Substitutions in a minibinder designed against a PaaI family thioesterase

The starting design was a helical minibinder of 92 residues, modelled against strands and an adjoining loop of a PaaI family thioesterase from Bacteroidales.

Target sequence: MEEKEHIHYDQFAKNSGIKLVEAKNGEAIAKMEIRNMHLNGLNLVHGGALFTLADFTLGAAVNSLGGAHVTMSASIHYVKSAKEGTLIGISKQVSAGRTIATYDVEIRLEATNDLIAIVRGNSFKKS

Starting design: GAKAQVAEVKKEAEEFLEKNGFSKEDREYFKKELDKRAAKAKDEKLVGVLKLTTRVALYEALDAKEENENGGGEAIRAVIDEELSEFDKALQ

Backbone model:
């Protein structure tokens, strides 16, 4: 499978409504419009939906460097709740070695710039 | 301050557009639309929204440019209009 095309086969992200804005030079931006499917029992964006957006963004960022990478570990901190609008995932590379890369991903609500969640994750290069 | 951060957003946008080969016409269009919003970004919160919406607009414009064989002028401008107008929501 071509490395750049495995992102196109991410059915979980696709069904979650995640769209890649761009992935280039080890960084990425992705977006997700909040829909009823993303909401928990309190009508707030589900923590799992936030993690899915962050993980997709991290994967897009590191895979833009070439190779196929998987998330090895990640922690997420939920800063503020959200219930409507468009969420933006924004990567920031912390370090990138030959096999392991470390990224921060911020999730922000686009119309307010509010920080909703932040993820620190490590990727492992499979190939 | 806010003025310095806005100036930085504008400078970074111009550099992005030049480095990625946008036509002079499209670069001027982006600058015009950004300047309108930048003039209204007078506090840190509005500057933060300006920075985010501008960054998303630049990347979406690049995607539109790369997907259009003829340089994509009309499609690029539609993306610029749509995404920069997200800033306008912060003014309400």
């Amino acid at each position: 499978m071509e490395e750049k095309e495995h992102i196109h086969y991410d059915q979980f992200a696709k069904n979650s409504g995640i769209k890649l804005v761009e992935a280039k030079n080890g960084e990425a931006i992705a977006k997700m419009e909040i829909r009823n499917m993303h909401l928990n029992g309190l009508n707030l964006v589900h923590g799992g939906a936030l993690f899915t957006l962050a993980d997709f963004t991290l994967g897009a960022a590191v895979n833009s460097l070439g190779g196929a990478h998987v998330t090895m570990s990640a922690s997420i901190h939920y800063v503020k709740s959200a219930k409507e609008g468009t969420l933006i995932g924004i990567s920031k590379q912390v370090s990138a070695g030959r096999t392991i890369a470390t990224y921060d991903v911020e999730i922000r609500l686009e119309a307010t710039n509010d920080l909703i969640a932040i993820v620190r994750g490590n990727s492992f290069k499979k190939s | 301050g806010a003025k310095a951060q806005v100036a930085e957003v504008k400078k970074e946008a111009e550099e992005f557009l030049e480095k990625n080969g946008f036509s002079k016409e499209d670069r001027e269009y982006f600058k015009k639309e950004l300047d309108k919003r930048a003039a209204k970004a007078k506090d840190e919160k509005l500057v933060g929204v300006l920075k985010l919406t501008t960054r998303v607009a630049l990347y979406e414009a690049l995607d539109a440019k790369e997907e259009n064989e003829n340089g994509g002028g009309e499609a690029i401008r539609a993306v610029i209009d749509e995404e920069l107008s997200e800033f306008d929501k912060a003014l309400q």

Binder helix 3 supplied most of the interface, running from the target loop at E110 to N113, past I88, I29 and K31, to E22. Helix 4 lay beside target E110 and A111. All structures and outcomes were computed, not measured in a laboratory. Every substitution was made in the binder, and each step was built on and compared with the best design so far.

Step 1. L was changed to H at position 52, where the helix 3 leucine rested against target E110 and N113. Computed binding went down sharply, and the binder could no longer be placed reliably. A flat, polar ring probably fitted this spot less well than leucine's branched hydrocarbon.

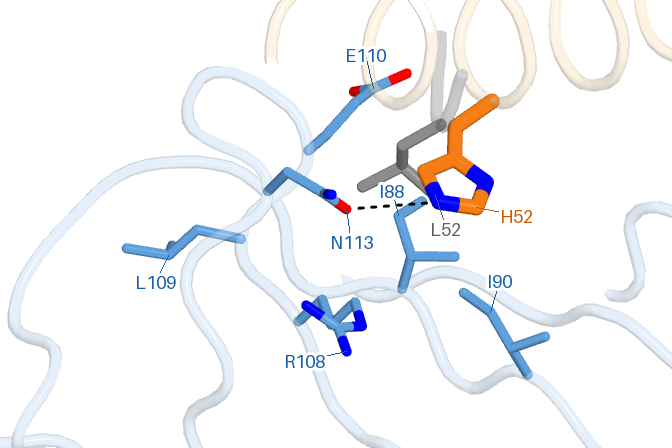
L to H at position 52 is shown near target I88, E110 and N113, with the old side chain gray, the new one orange and target residues blue. Only one of the repeated predictions is pictured each time, with dashes for its possible hydrogen bonds; the text follows the consensus of the predictions, so the two can differ.

Step 2. E to Q at position 86 neutralized a helix 4 glutamate that touched the similarly charged target E110. Computed binding stayed about level, and the substitution was not kept. Q86 still touched E110, so relieving this repulsion apparently counted for little in the starting design.

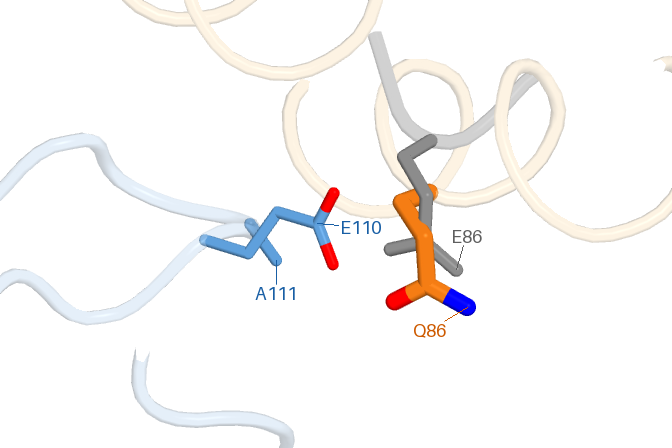
E to Q at position 86 is shown with target E110 and A111.

Step 3. L to W at position 62 enlarged a helix 3 residue that only grazed target E22. Computed binding went down. The binder's placement became uncertain, perhaps because the bulky indole was hard to accommodate beside a charged surface.

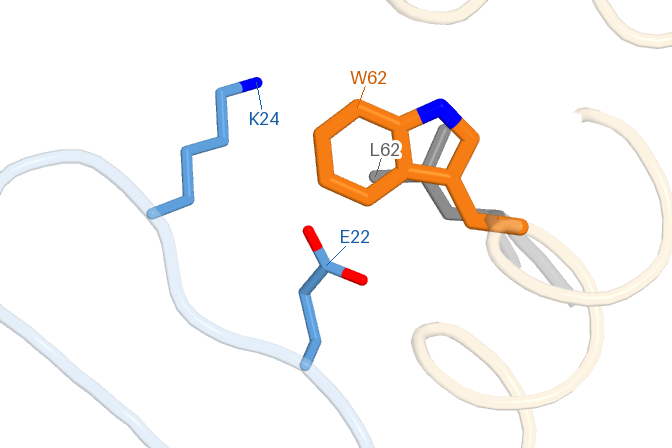
L to W at position 62 is shown with target E22 and K24.

Step 4. Y to F at position 59 removed the hydroxyl from a helix 3 ring lying on target E22 and I29. There was no appreciable change in computed binding, and tyrosine stayed. F59 met the same residues, suggesting that the hydroxyl contributed little.

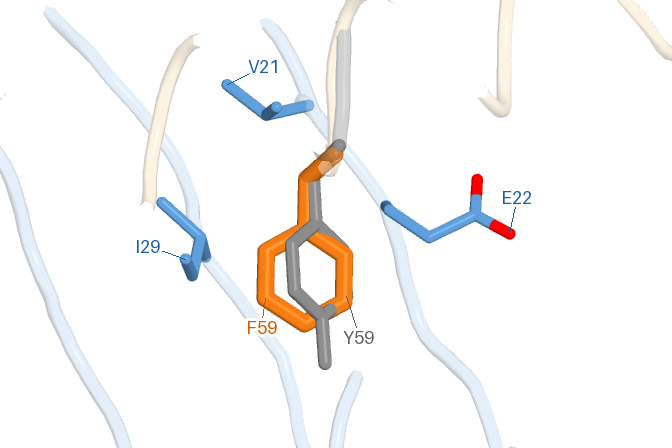
Y to F at position 59 is shown with target V21, E22 and I29.

Step 5. L to Y at position 52 replaced the leucine against target E110 and N113 with a large aromatic residue. This sent computed binding far down and left no dependable model of the complex. Like histidine, tyrosine may have had an unsuitable shape for the space beside the loop.

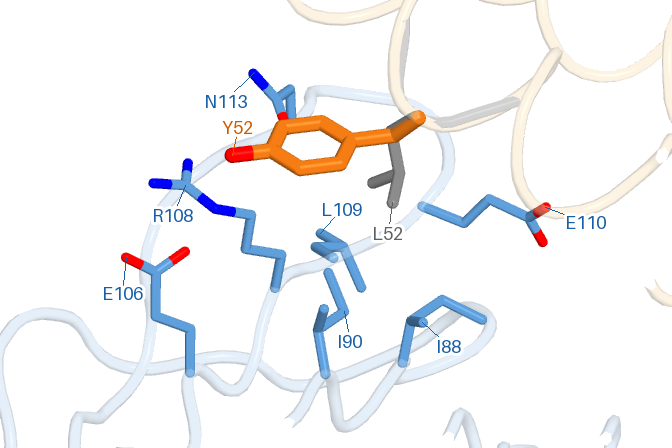
L to Y at position 52 is overlaid on the earlier design's pose, near target I88, R108, E110 and N113.

Step 6. L to V at position 52 was combined with E to Q at position 66, also in helix 3. The leucine touched target E110 and N113, while the glutamate sat near the like charge of target E22. Computed binding dropped steeply, and no clear binding arrangement emerged. Valine may have been too short to replace leucine, although the effects of the two substitutions were not separated.

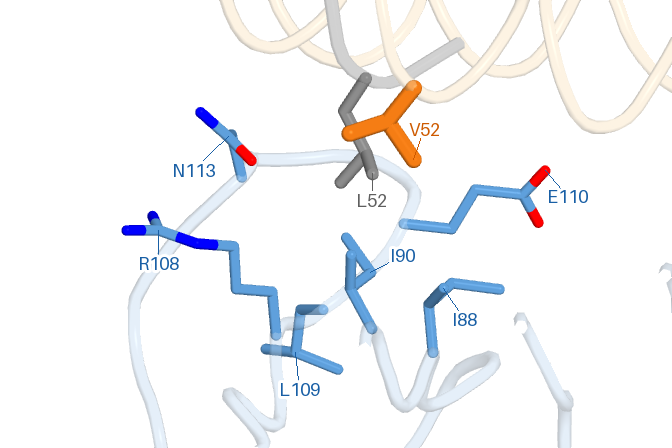
L to V at position 52 is shown with target I88, E110 and N113.

Step 7. E to K at position 83 reversed a negative charge on helix 4 near target E110. Computed binding fell, and the binder's position was left in doubt. The starting contacts did not explain this, since lysine would have been expected to attract E110.

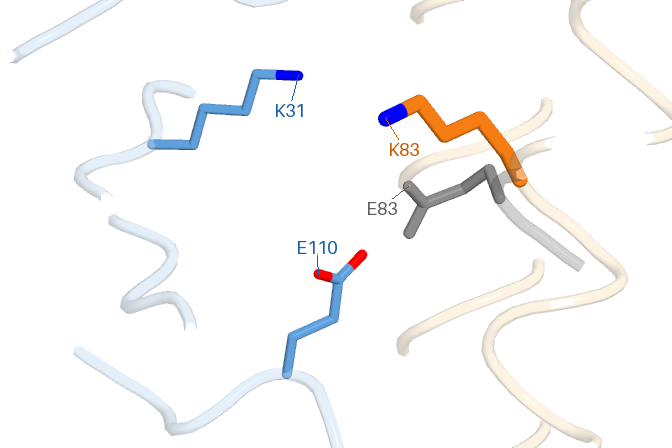
E to K at position 83 is shown with target K31 and E110.

Step 8. V to A at position 49 and D to N at position 63 were made together in helix 3. The valine lay against target A111 and T112, and the aspartate was close to target E22. Computed binding went up, making this the best design so far. A49 retained the T112 contact, and N63 formed a hydrogen bond to the backbone of target V21. Exchanging a repelled carboxylate for an amide, which can donate hydrogen bonds, plausibly helped, but the smaller residue at the loop may also have contributed.

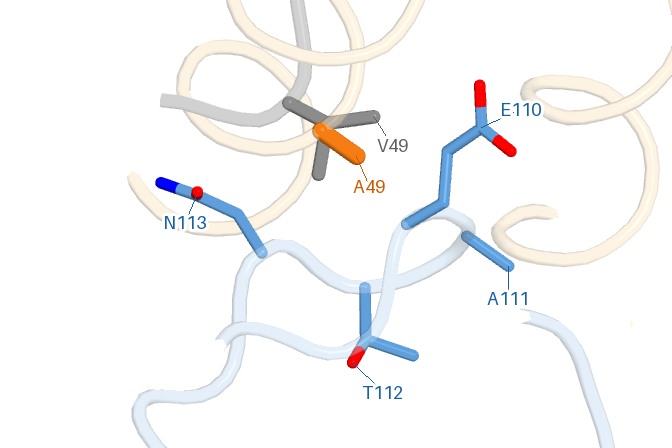
V to A at position 49 is shown with the target loop from E110 to N113.

Step 9. Y to L at position 59 exchanged the ring on target E22 and I29 for a smaller aliphatic side chain. Computed binding rose, and the substitution was carried forward. L59 contacted target V21 and E22, giving up I29. Leucine may have let the helix settle more comfortably against the strand that binder N63 already engaged.

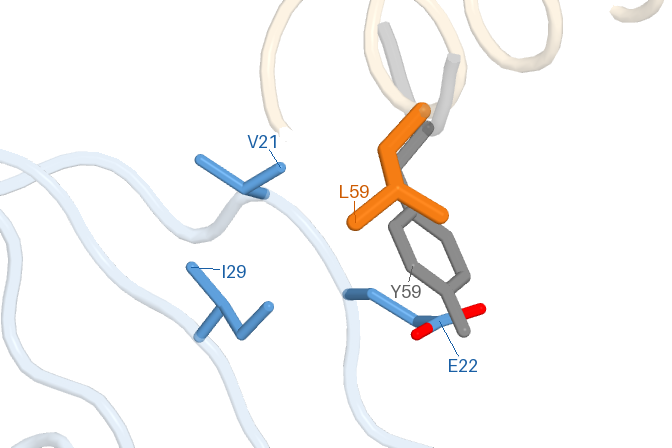
Y to L at position 59 is shown with target V21, E22 and I29.

Step 10. L to M at position 52 was paired with E to L at position 83. By now L52 nestled among target I88, R108, E110 and N113, while E83, still near E110, formed a salt bridge with target K31. A large fall in computed binding followed, with no trustworthy placement of the binder. Loss of leucine's branched shape, loss of the salt bridge, or both could have been responsible.

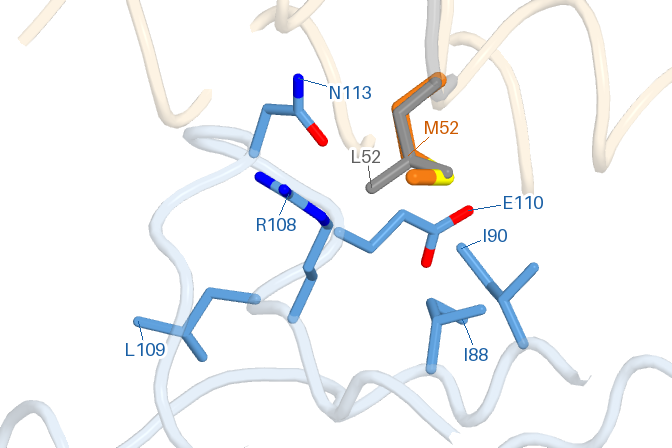
L to M at position 52 is shown with target I88, R108, E110 and N113.

Step 11. L to F at position 59 accompanied E to R at position 60. The leucine touched target V21 and E22, and the glutamate touched V21 and formed a salt bridge with target K31. Computed binding went far down, and the complex could not be modelled with confidence. Arginine probably turned attraction to K31 into repulsion, though restoring a ring at position 59 may have added to the loss.

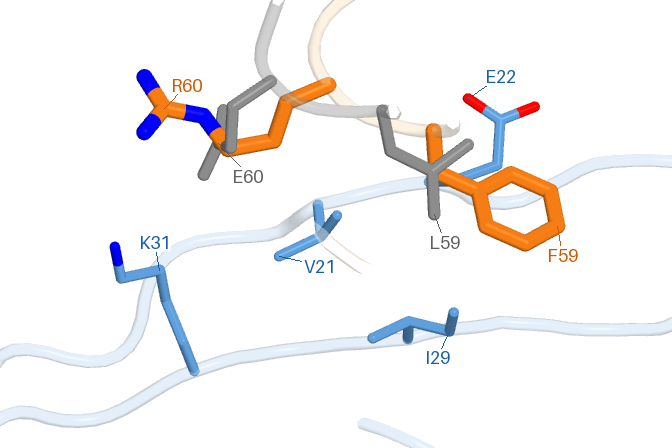
L to F at position 59 and E to R at position 60 are shown with target V21, E22, I29 and K31.

Step 12. A to T at position 49 and N to M at position 63 altered the residues that touched target T112 and hydrogen-bonded to target V21, respectively. The pair brought computed binding down heavily, leaving the interface undefined. Methionine could not donate the amide's hydrogen bond, and branched threonine may have crowded the loop; either might account for the result.

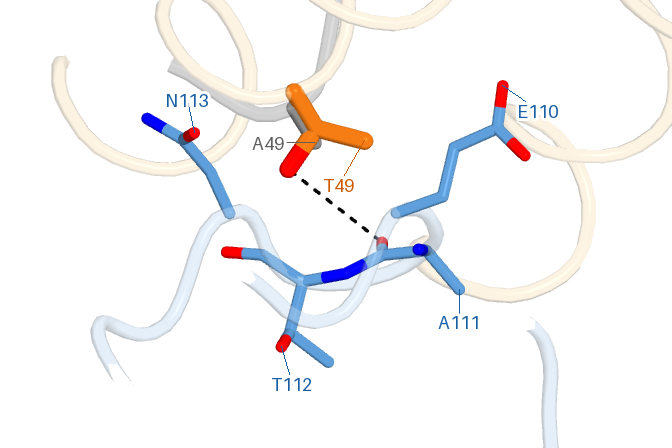
A to T at position 49 is shown with the target loop from E110 to N113.

Step 13. K to S at position 45 was made with A to R at position 49. In helix 3, the lysine just brushed target T112, while the alanine rested on it. Computed binding declined. R49 touched T112 and hydrogen-bonded to its backbone, but S45 had no lasting contact, and binder K89 lost its contact with target A111. The new bond apparently did not make up for disturbances elsewhere along the loop.

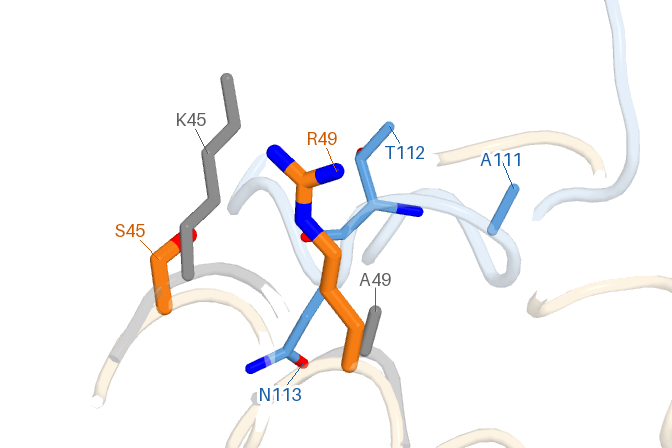
A to R at position 49 and K to S at position 45 are shown with target A111, T112 and N113.

Step 14. K to E at position 36 reversed a charge on helix 2, at a residue with no consistent target contact. Computed binding was essentially unchanged, and lysine was retained. E36 found no partner on the target either, which probably explained the lack of effect.

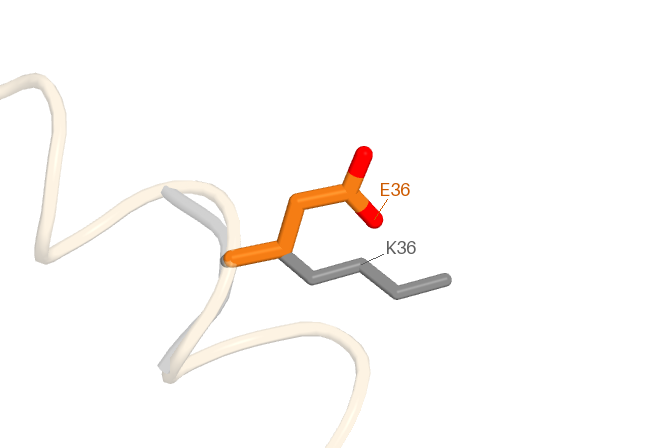
K to E at position 36 is shown, with no target residue near enough to draw.

Step 15. A to E at position 4, in helix 1, was combined with L to K at position 62. Neither original residue was in steady contact with the target at this stage. Computed binding went up, and both substitutions were kept. E4 remained out of contact, whereas K62 formed a salt bridge with target E22, although it also approached the positive charge of target K24. The salt bridge was a plausible cause, but neither substitution was tested alone.

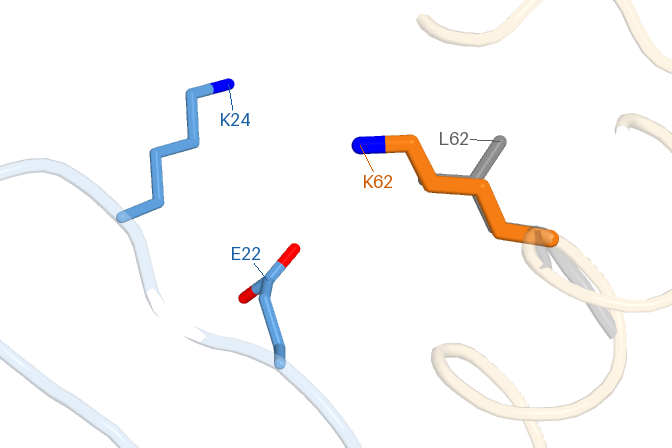
L to K at position 62 is shown with target E22 and K24.

Step 16. E to Q at position 86, the substitution of step 2, was made in the best design so far, where the glutamate still lay against target E110. Computed binding increased, and glutamine was carried forward. Q86 preserved the contact without the like charge. That relief may have mattered more once the rest of the interface had changed, although the local contacts did not explain the difference from step 2.

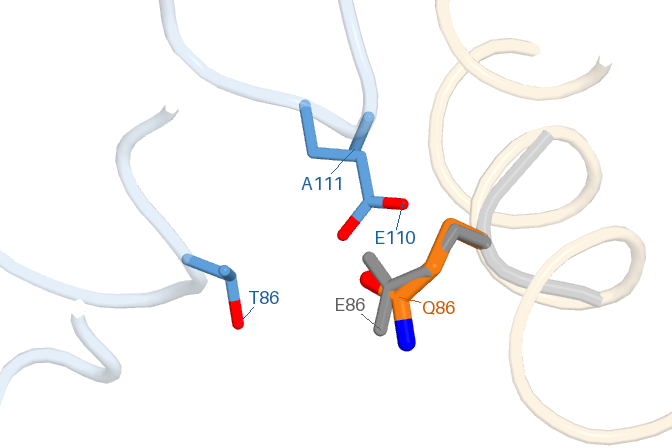
E to Q at position 86 is shown with target T86, E110 and A111.

Step 17. V to E at position 56 replaced a helix 3 valine that sat on target I88 and E110. Computed binding went down by a wide margin, and no reliable bound arrangement was found. A carboxylate was probably ill suited both to the nonpolar I88 and to the negative charge of E110.

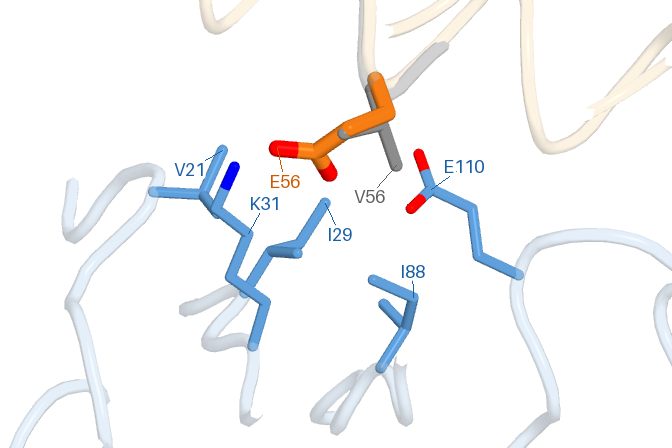
V to E at position 56 is overlaid on the earlier design's pose, near target I29, K31, I88 and E110.

The best design overall came from step 16, and its computed binding was far above that of the start. It carried A to E at position 4, V to A at position 49, Y to L at position 59, L to K at position 62, D to N at position 63 and E to Q at position 86. Its interface was predicted with confidence.

Final design: GAKEQVAEVKKEAEEFLEKNGFSKEDREYFKKELDKRAAKAKDEKLVGALKLTTRVALLEAKNAKEENENGGGEAIRAVIDEELSQFDKALQ

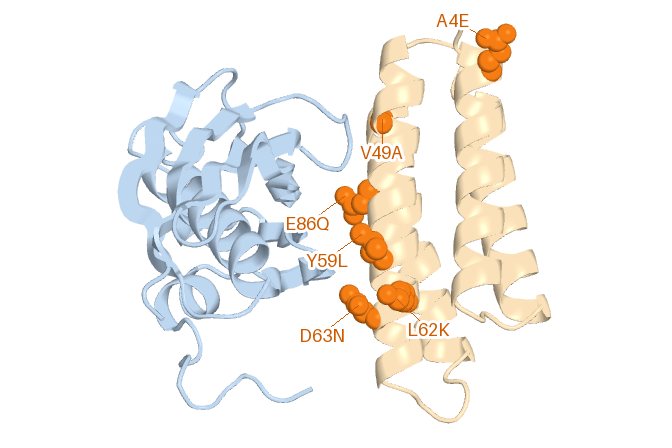
The final complex is shown with the target pale blue, the binder pale orange and the side chains that differ from the start as orange spheres.

Against this target, the predictions favored aliphatic side chains along binder helix 3: L52 among target I88, R108, E110 and N113, V56 on I88 and E110, and L59 on V21 and E22. Polar partners surrounded them, with binder E60 and E83 paired with target K31, and a neutral Q86 against target E110. Binder T53, R55 and K89 added contacts with target E110, I29 and A111, respectively, but were never varied. A small A49 at target T112, an amide at position 63 for the V21 backbone, and K62 were favored only as parts of paired substitutions, and the K62 salt bridge did not persist in the final model.

The predictions disfavored every variant that replaced L52, as well as an acid at position 56, tryptophan at position 62 and lysine at position 83. Paired substitutions that enlarged A49 or removed a K31 salt bridge also lowered computed binding. Near the target's glutamates, turning a binder acid into an amide was sometimes favored, but a nearby like charge was not by itself a reliable reason to change a residue.